# Minibinder variants against alpha-monoglucosyldiacylglycerol synthase

Target, alpha-monoglucosyldiacylglycerol synthase from Actinomycetaceae: MRIVLVSDTFRPTMGGIETQVGALADHLHARGHDIVVLTCTPKGDALSTSPYPVLRSSWRNPFNAPIDPKAPRRFTDFIRRFNPDVVHYHMGELTPVVQSVLLNLKDSRIPQVVTVHSLWDPRVTIPAFRAIARRTGLSKAPIIWTGVSELVNEQIRQVLGPNICVSTLHNGVDVAPWQRPPVAHQGIVAVTATRFAPRKRVDALIDILSETRRRWDSYSRGHAGDFPLRAVVAGEGPLFDGVQRRVERSELGNWLLLPGRLSAAQLQDLYARSDIFLAPSVKESASIAGREALASGLAVMTRSQSGLAEVVENDLNGWCLDNDDEMIEALVSVLEAPAQLEPIHEHNRSEEFPFTWEKVIEATENYYRRAQELASAGA

Starting minibinder, 68 residues: SIPAYGILMMKLLLIKQMAKAMEEVDANDSFSEEEKERRKRKIIRGFKKTYLKVFGSTDDFYELFSLF

Co-folded model of the target and the binder:
Amino acid sequence: MRIVLVSDTFRPTMGGIETQVGALADHLHARGHDIVVLTCTPKGDALSTSPYPVLRSSWRNPFNAPIDPKAPRRFTDFIRRFNPDVVHYHMGELTPVVQSVLLNLKDSRIPQVVTVHSLWDPRVTIPAFRAIARRTGLSKAPIIWTGVSELVNEQIRQVLGPNICVSTLHNGVDVAPWQRPPVAHQGIVAVTATRFAPRKRVDALIDILSETRRRWDSYSRGHAGDFPLRAVVAGEGPLFDGVQRRVERSELGNWLLLPGRLSAAQLQDLYARSDIFLAPSVKESASIAGREALASGLAVMTRSQSGLAEVVENDLNGWCLDNDDEMIEALVSVLEAPAQLEPIHEHNRSEEFPFTWEKVIEATENYYRRAQELASAGA
Amino acid sequence: SIPAYGILMMKLLLIKQMAKAMEEVDANDSFSEEEKERRKRKIIRGFKKTYLKVFGSTDDFYELFSLF
């Protein structure tokens, strides 16, 4: 198929959307599709070539944002002249270029698929998008709507109406580099890999770990054993320095490590010697990191409110926990009886991983066929 | 019109980035309340100046910000 991908942000910028759209483009190309990517991300220094065209409309702006006021018209005009078999729009929360192109083309006969990668702010973004959708008739346009999780799909329905048909397109994982033989180690190793931002609840994670130690000490009254938990909280962000000072000024620094940002290869090595992935965030659309942890065989502890919870089943591949107190209780329970991890690790290592790029591409191609049928049926 | 919605969405993007920067200041417990307010005022001034340069007016700046 002749496929146009539209994304405000793309390689070489690092992030969840950029990684997923880049991998999607690579895998669609490898299956023999003719891909063109339209983006506002400037070209990087060393990586100048891809096996498919990447058309960039970039603007140096004071916000360092992937926007260009000229891009909506340029991309709309390109798509009309190119006449693709499908346009696939990749939306975040505030991605004005892709959103403008969508509005320009919504009533066209070109087959159209939207994937929403991010949660939308319920106070501002959802009301604004609902108003725009109502005034433009967006919900009536012949578009296949997808979200990366059911949590995201519910927000699409809040904007477009309860009767809108919306389906899930999961985040993909390149599984092979994550499926490493486990490395023997003493005790229990818990890991988190996240941006150090308020939305990721890193301070709450430190509170959870601190309270776990405190409850363990109370539980082991009259018990002489060492605290069996080691924690590694990888990442960078605006809260890093504050969290680092907090850990260094406390006894947490004896067993909690803050290595900063780790490469994919470094995370894969770490996960091979780890037992539990801790995901404290509640405002999480899907979690690539959580999926990578599952692919590595780790038990995942996630909040029930997170999009990650949609792929975690209690006592099978991890635990869905309603609040921080339940996460603390789950950690203490594992420390008291670590053998309960064994069937979870065995399951996660032996089961066919459900979020491979092969499966995600098959789902994507099905949505493209549905978009073609929808466009052909339109009058 | 559709171009007008594109401009509105760009304005909302920039205001949301400002609101996010201010939330990160408020979340930093190493800052006193006075330091938080000083940093937030500096953020607002910087974004408003740039908003004027990009959009040619700040007539709707505080109205859009009040949504956050």

The binder's first helix lay across a largely nonpolar target surface that included Leu94, Pro96, Leu103 and Ile132, and reached Arg195 at its far end. Its second helix met the target loop carrying Trp59 and Phe63. All structures and outcomes described here were computed, not measured. Each round mutated the baseline, meaning the best binder up to that point.

## Round 1: Tyr5→Arg

Tyr5→Arg gave a much lower predicted affinity and was dropped. The tyrosine, early in helix 1, had rested against target Leu103, Ile132, Arg135 and Thr136, whereas the mutant could not be placed reliably. Losing the ring and bringing a positive charge near target Arg135 may both have hurt.

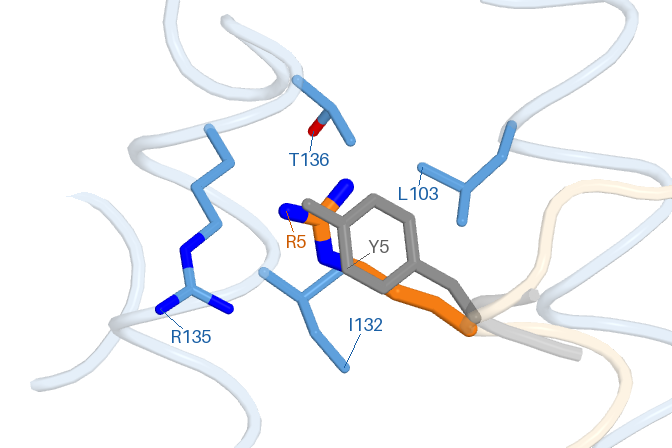
Tyr5→Arg, with the old side chain in gray, the new one in orange, and target Leu103, Ile132, Arg135 and Thr136 in blue. Dashes in these pictures mark polar contacts in a single prediction; the text follows the consensus of the predictions, so the two can differ.

## Round 2: Asp29→Ala and Lys53→Glu

With Asp29→Ala and Lys53→Glu, predicted affinity was higher, and both entered the baseline. Neither loop position 29 nor position 53 in helix 2 touched the target consistently, before or after. Binder Val54 gained packing against target Ile67, but the contacts did not show how either mutation contributed.

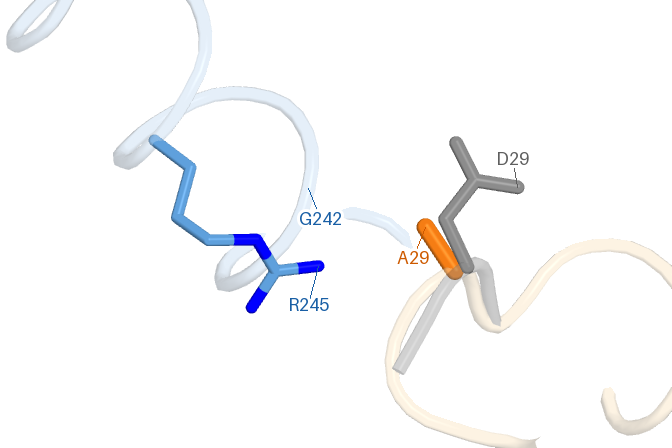
Asp29→Ala near target Gly242 and Arg245, with the old binder overlaid on the new pose.

## Round 3: Met10→Phe and Leu13→Pro

Pairing Met10→Phe with Leu13→Pro lowered predicted affinity sharply, so the baseline stood. In helix 1, Met10 had contacted target Asp68, Pro69, Pro72 and Pro96, while Leu13 had covered target Ile67, Leu94 and Pro96. No dependable pose emerged for the mutant. Proline lacks the backbone NH needed for helical hydrogen bonding and probably distorted the helix, although the rigid phenylalanine may also have fitted poorly.

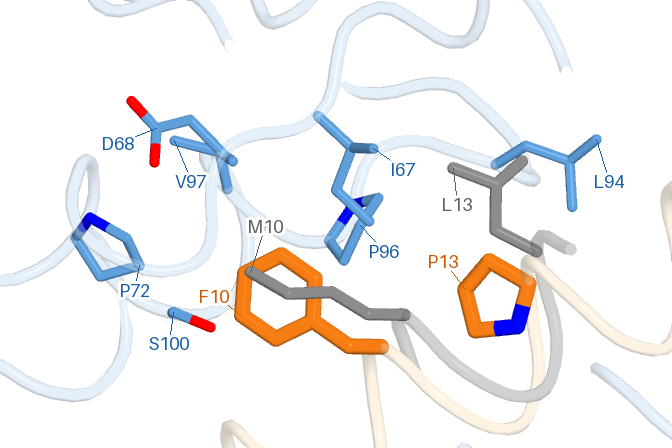
Met10→Phe and Leu13→Pro among target residues including Ile67, Asp68, Pro72, Leu94 and Pro96.

## Round 4: Leu12→Val

Predicted affinity was far lower after Leu12→Val, which was discarded. Leu12 had reached from helix 1 to target Leu94, and with valine the binder's placement became uncertain. Shorter and branched close to the backbone, valine may have fallen short of that nonpolar partner while also making the helix less stable.

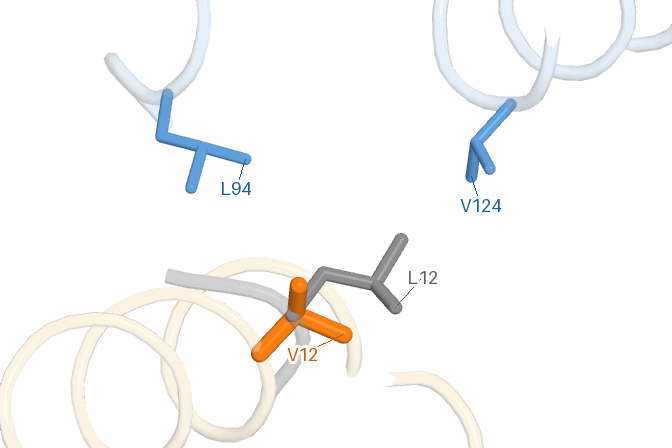
Leu12→Val beside target Leu94 and Val124.

## Round 5: Glu24→Asp

Glu24→Asp produced a much higher predicted affinity and was carried forward. Both acids, late in helix 1, formed a salt bridge with target Arg195 and lay against target Pro238.

The differences appeared elsewhere. Binder Tyr5 gained a hydrogen bond and packing with target Gln99, and binder Ile2 took over its contact with target Thr136. Binder Met9 and Leu67 lost touch with target Phe129 and Val124, respectively. Making the same salt bridge with a shorter side chain may have seated the whole helix more favorably.

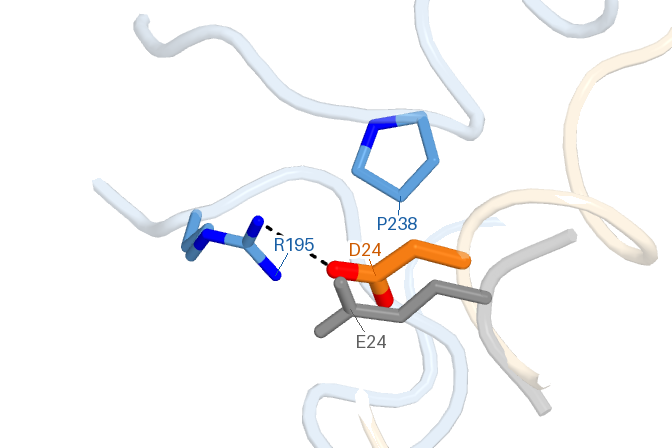
Glu24→Asp with target Arg195 and Pro238.

## Round 6: Leu14→Val and Asn28→Thr

The combination of Leu14→Val and Asn28→Thr had far lower predicted affinity and was not kept. In helix 1, Leu14 had only grazed target Ala65 and Ile67, while valine settled against target Phe63. Loop residue 28 kept a faint contact with target Pro238 but lost one with Asp241.

Binder Tyr5 also left target Gln99 and returned to Thr136, which binder Ile2 no longer touched. This partial reversal of the previous rearrangement may have outweighed the new packing, though neither mutation could be singled out.

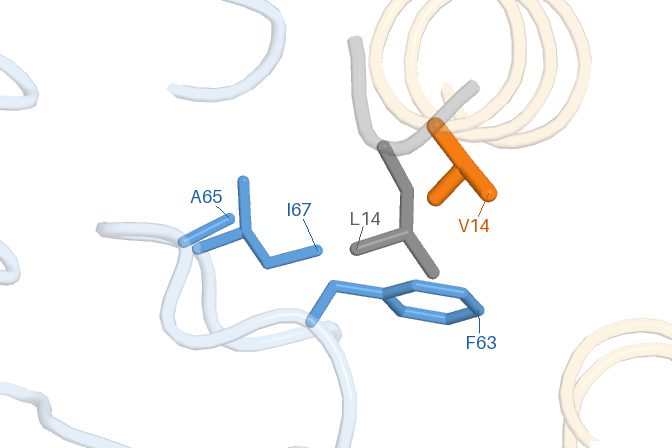
Leu14→Val next to target Phe63, Ala65 and Ile67.

## Round 7: Leu13→Val and Phe47→Tyr

Leu13→Val and Phe47→Tyr together raised predicted affinity, giving a new baseline. Val13 retained leucine's contacts with target Ile67, Leu94 and Pro96, giving up Pro66. In helix 2, Tyr47 leaned on target Phe63 just as phenylalanine had. A more compact fit at position 13 or the added hydroxyl at 47 might have helped, but no new contact accounted for the gain.

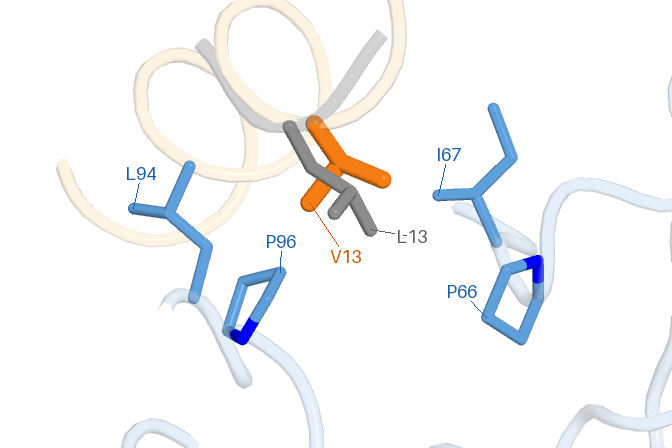
Leu13→Val facing target Pro66, Ile67, Leu94 and Pro96.

## Round 8: Ile2→Leu and Val13→Phe

After Ile2→Leu and Val13→Phe, predicted affinity fell steeply, and both were set aside. At the start of helix 1, Leu2 held on to target Leu103 but not Thr136. Phe13 kept valine's partners and added target Ala65 and Pro66. Meanwhile binder Tyr5 traded target Gln99 and Leu103 for Arg135 and Thr136, losing its hydrogen bond. The bulky ring, the reshaped side chain at position 2, or both may have nudged the helix out of its better seating.

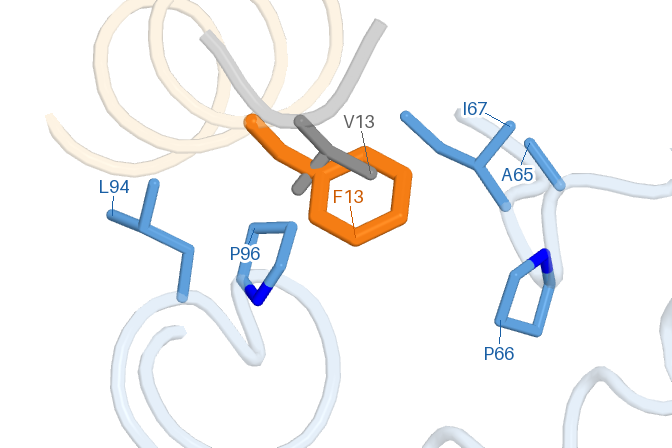
Val13→Phe amid target Ala65, Pro66, Ile67, Leu94 and Pro96.

## Round 9: Tyr5→Val and Gly6→Leu

Tyr5→Val with Gly6→Leu left predicted affinity much lower, and the baseline was retained. Tyr5 had hydrogen-bonded to target Gln99 and nestled among Leu103, Ala128, Phe129 and Ile132, of which valine reached only Ile132. Gly6 had skimmed target Pro96 and Ser100, whereas leucine pressed against Pro96.

The binder shifted, separating its Ile7 from target Pro69 and its Met10 from target Asp68, while other contacts formed, including binder Thr50 with target Pro62. The pair plausibly emptied a space that suited a ring and crowded one that suited glycine.

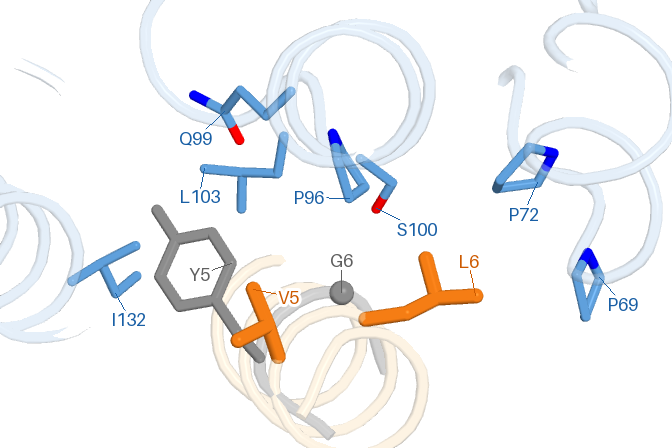
Tyr5→Val and Gly6→Leu with target residues including Pro96, Gln99, Ser100, Leu103 and Ile132.

## Round 10: Tyr47→Met

Predicted affinity was lower with Tyr47→Met, so tyrosine stayed. Methionine still met target Phe63. Further along helix 2, binder Thr50 gained target Trp59 and binder Val54 lost target Ile67. A flat aromatic ring probably complemented target Phe63 better than a flexible chain did.

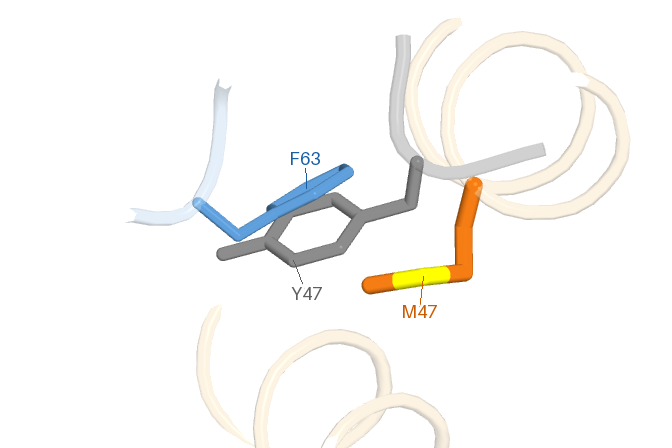
Tyr47→Met against target Phe63.

## Round 11: Leu8→Tyr

Leu8→Tyr left predicted affinity about the same and was not adopted. This helix 1 leucine had no lasting target contact, and tyrosine merely brushed target Val124 and Ala128. The position seemed too peripheral for a larger side chain to bury much surface.

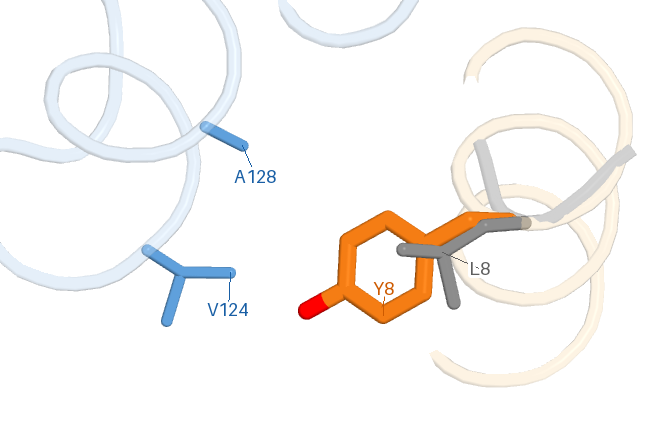
Leu8→Tyr near target Val124 and Ala128.

## Round 12: Met10→Phe and Lys16→Arg

Met10→Phe, this time with Lys16→Arg, gave far lower predicted affinity, and neither was kept. Met10 had fitted among target Ile67, Asp68, Pro69, Pro72 and Pro96. Further along helix 1, Lys16 had formed a salt bridge with target Glu93 and lain along target Leu94. The mutant had no trustworthy pose.

Phe10 had also been present when the pose was lost in round 3, suggesting that this niche suited a flexible chain better than a ring. It was never tested alone, however, and arginine's broader tip could have interfered despite preserving the charge.

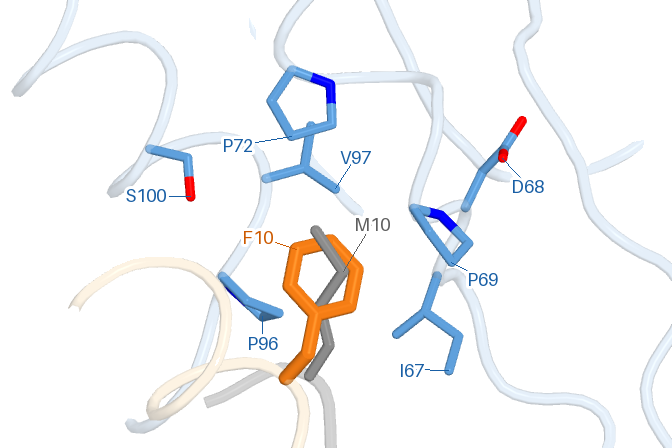
Met10→Phe surrounded by target residues including Ile67, Asp68, Pro69, Pro72 and Pro96.

## Round 13: Lys20→Asp and Thr50→Leu

With Lys20→Asp and Thr50→Leu, predicted affinity was essentially unchanged, and the baseline remained. In helix 1, Lys20 had held a positive charge near target Arg199; aspartate removed that pairing but found no stable partner. In helix 2, Leu50 kept threonine's contact with target Phe63 and added Asn61. The effects may have been small or may have cancelled.

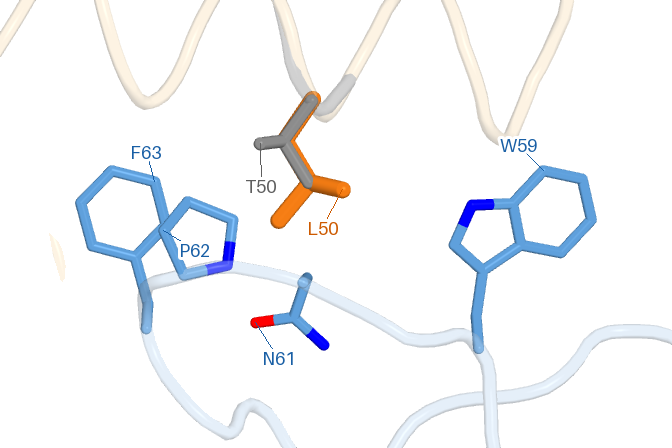
Thr50→Leu beside target Trp59, Asn61, Pro62 and Phe63.

## Final design: Leu13→Val, Glu24→Asp, Asp29→Ala, Phe47→Tyr and Lys53→Glu

The baseline from round 7 was the best overall, with a confidently modelled interface and much higher predicted affinity than the start.

Final sequence: SIPAYGILMMKLVLIKQMAKAMEDVDANASFSEEEKERRKRKIIRGYKKTYLEVFGSTDDFYELFSLF

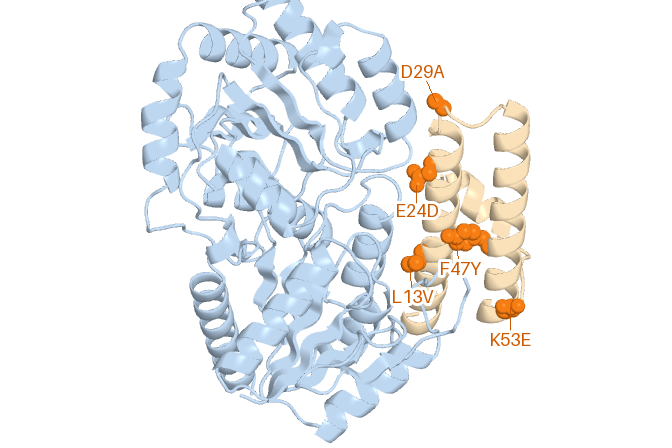
The final complex, with the target in pale blue, the binder in pale orange, and side chains that differ from the start as orange spheres.

## What the predictions favored

Binder helix 1 carried most of the interface. The predictions favored tyrosine at position 5, combining nonpolar packing with a hydrogen bond to target Gln99, and leucine at 12 against target Leu94. At 24 they strongly preferred aspartate to glutamate opposite target Arg195. In helix 2, they favored an aromatic ring at 47 against target Phe63.

Paired mutations gave less certain support for isoleucine at binder position 2, glycine at 6, flexible methionine at 10, a compact aliphatic residue at 13, and lysine at 16 facing target Glu93. The predictions argued against arginine at 5, valine at 12 and methionine at 47, and more tentatively against valine at 5 or 14, bulk at 6, phenylalanine at 10 or 13, and proline in the middle of helix 1.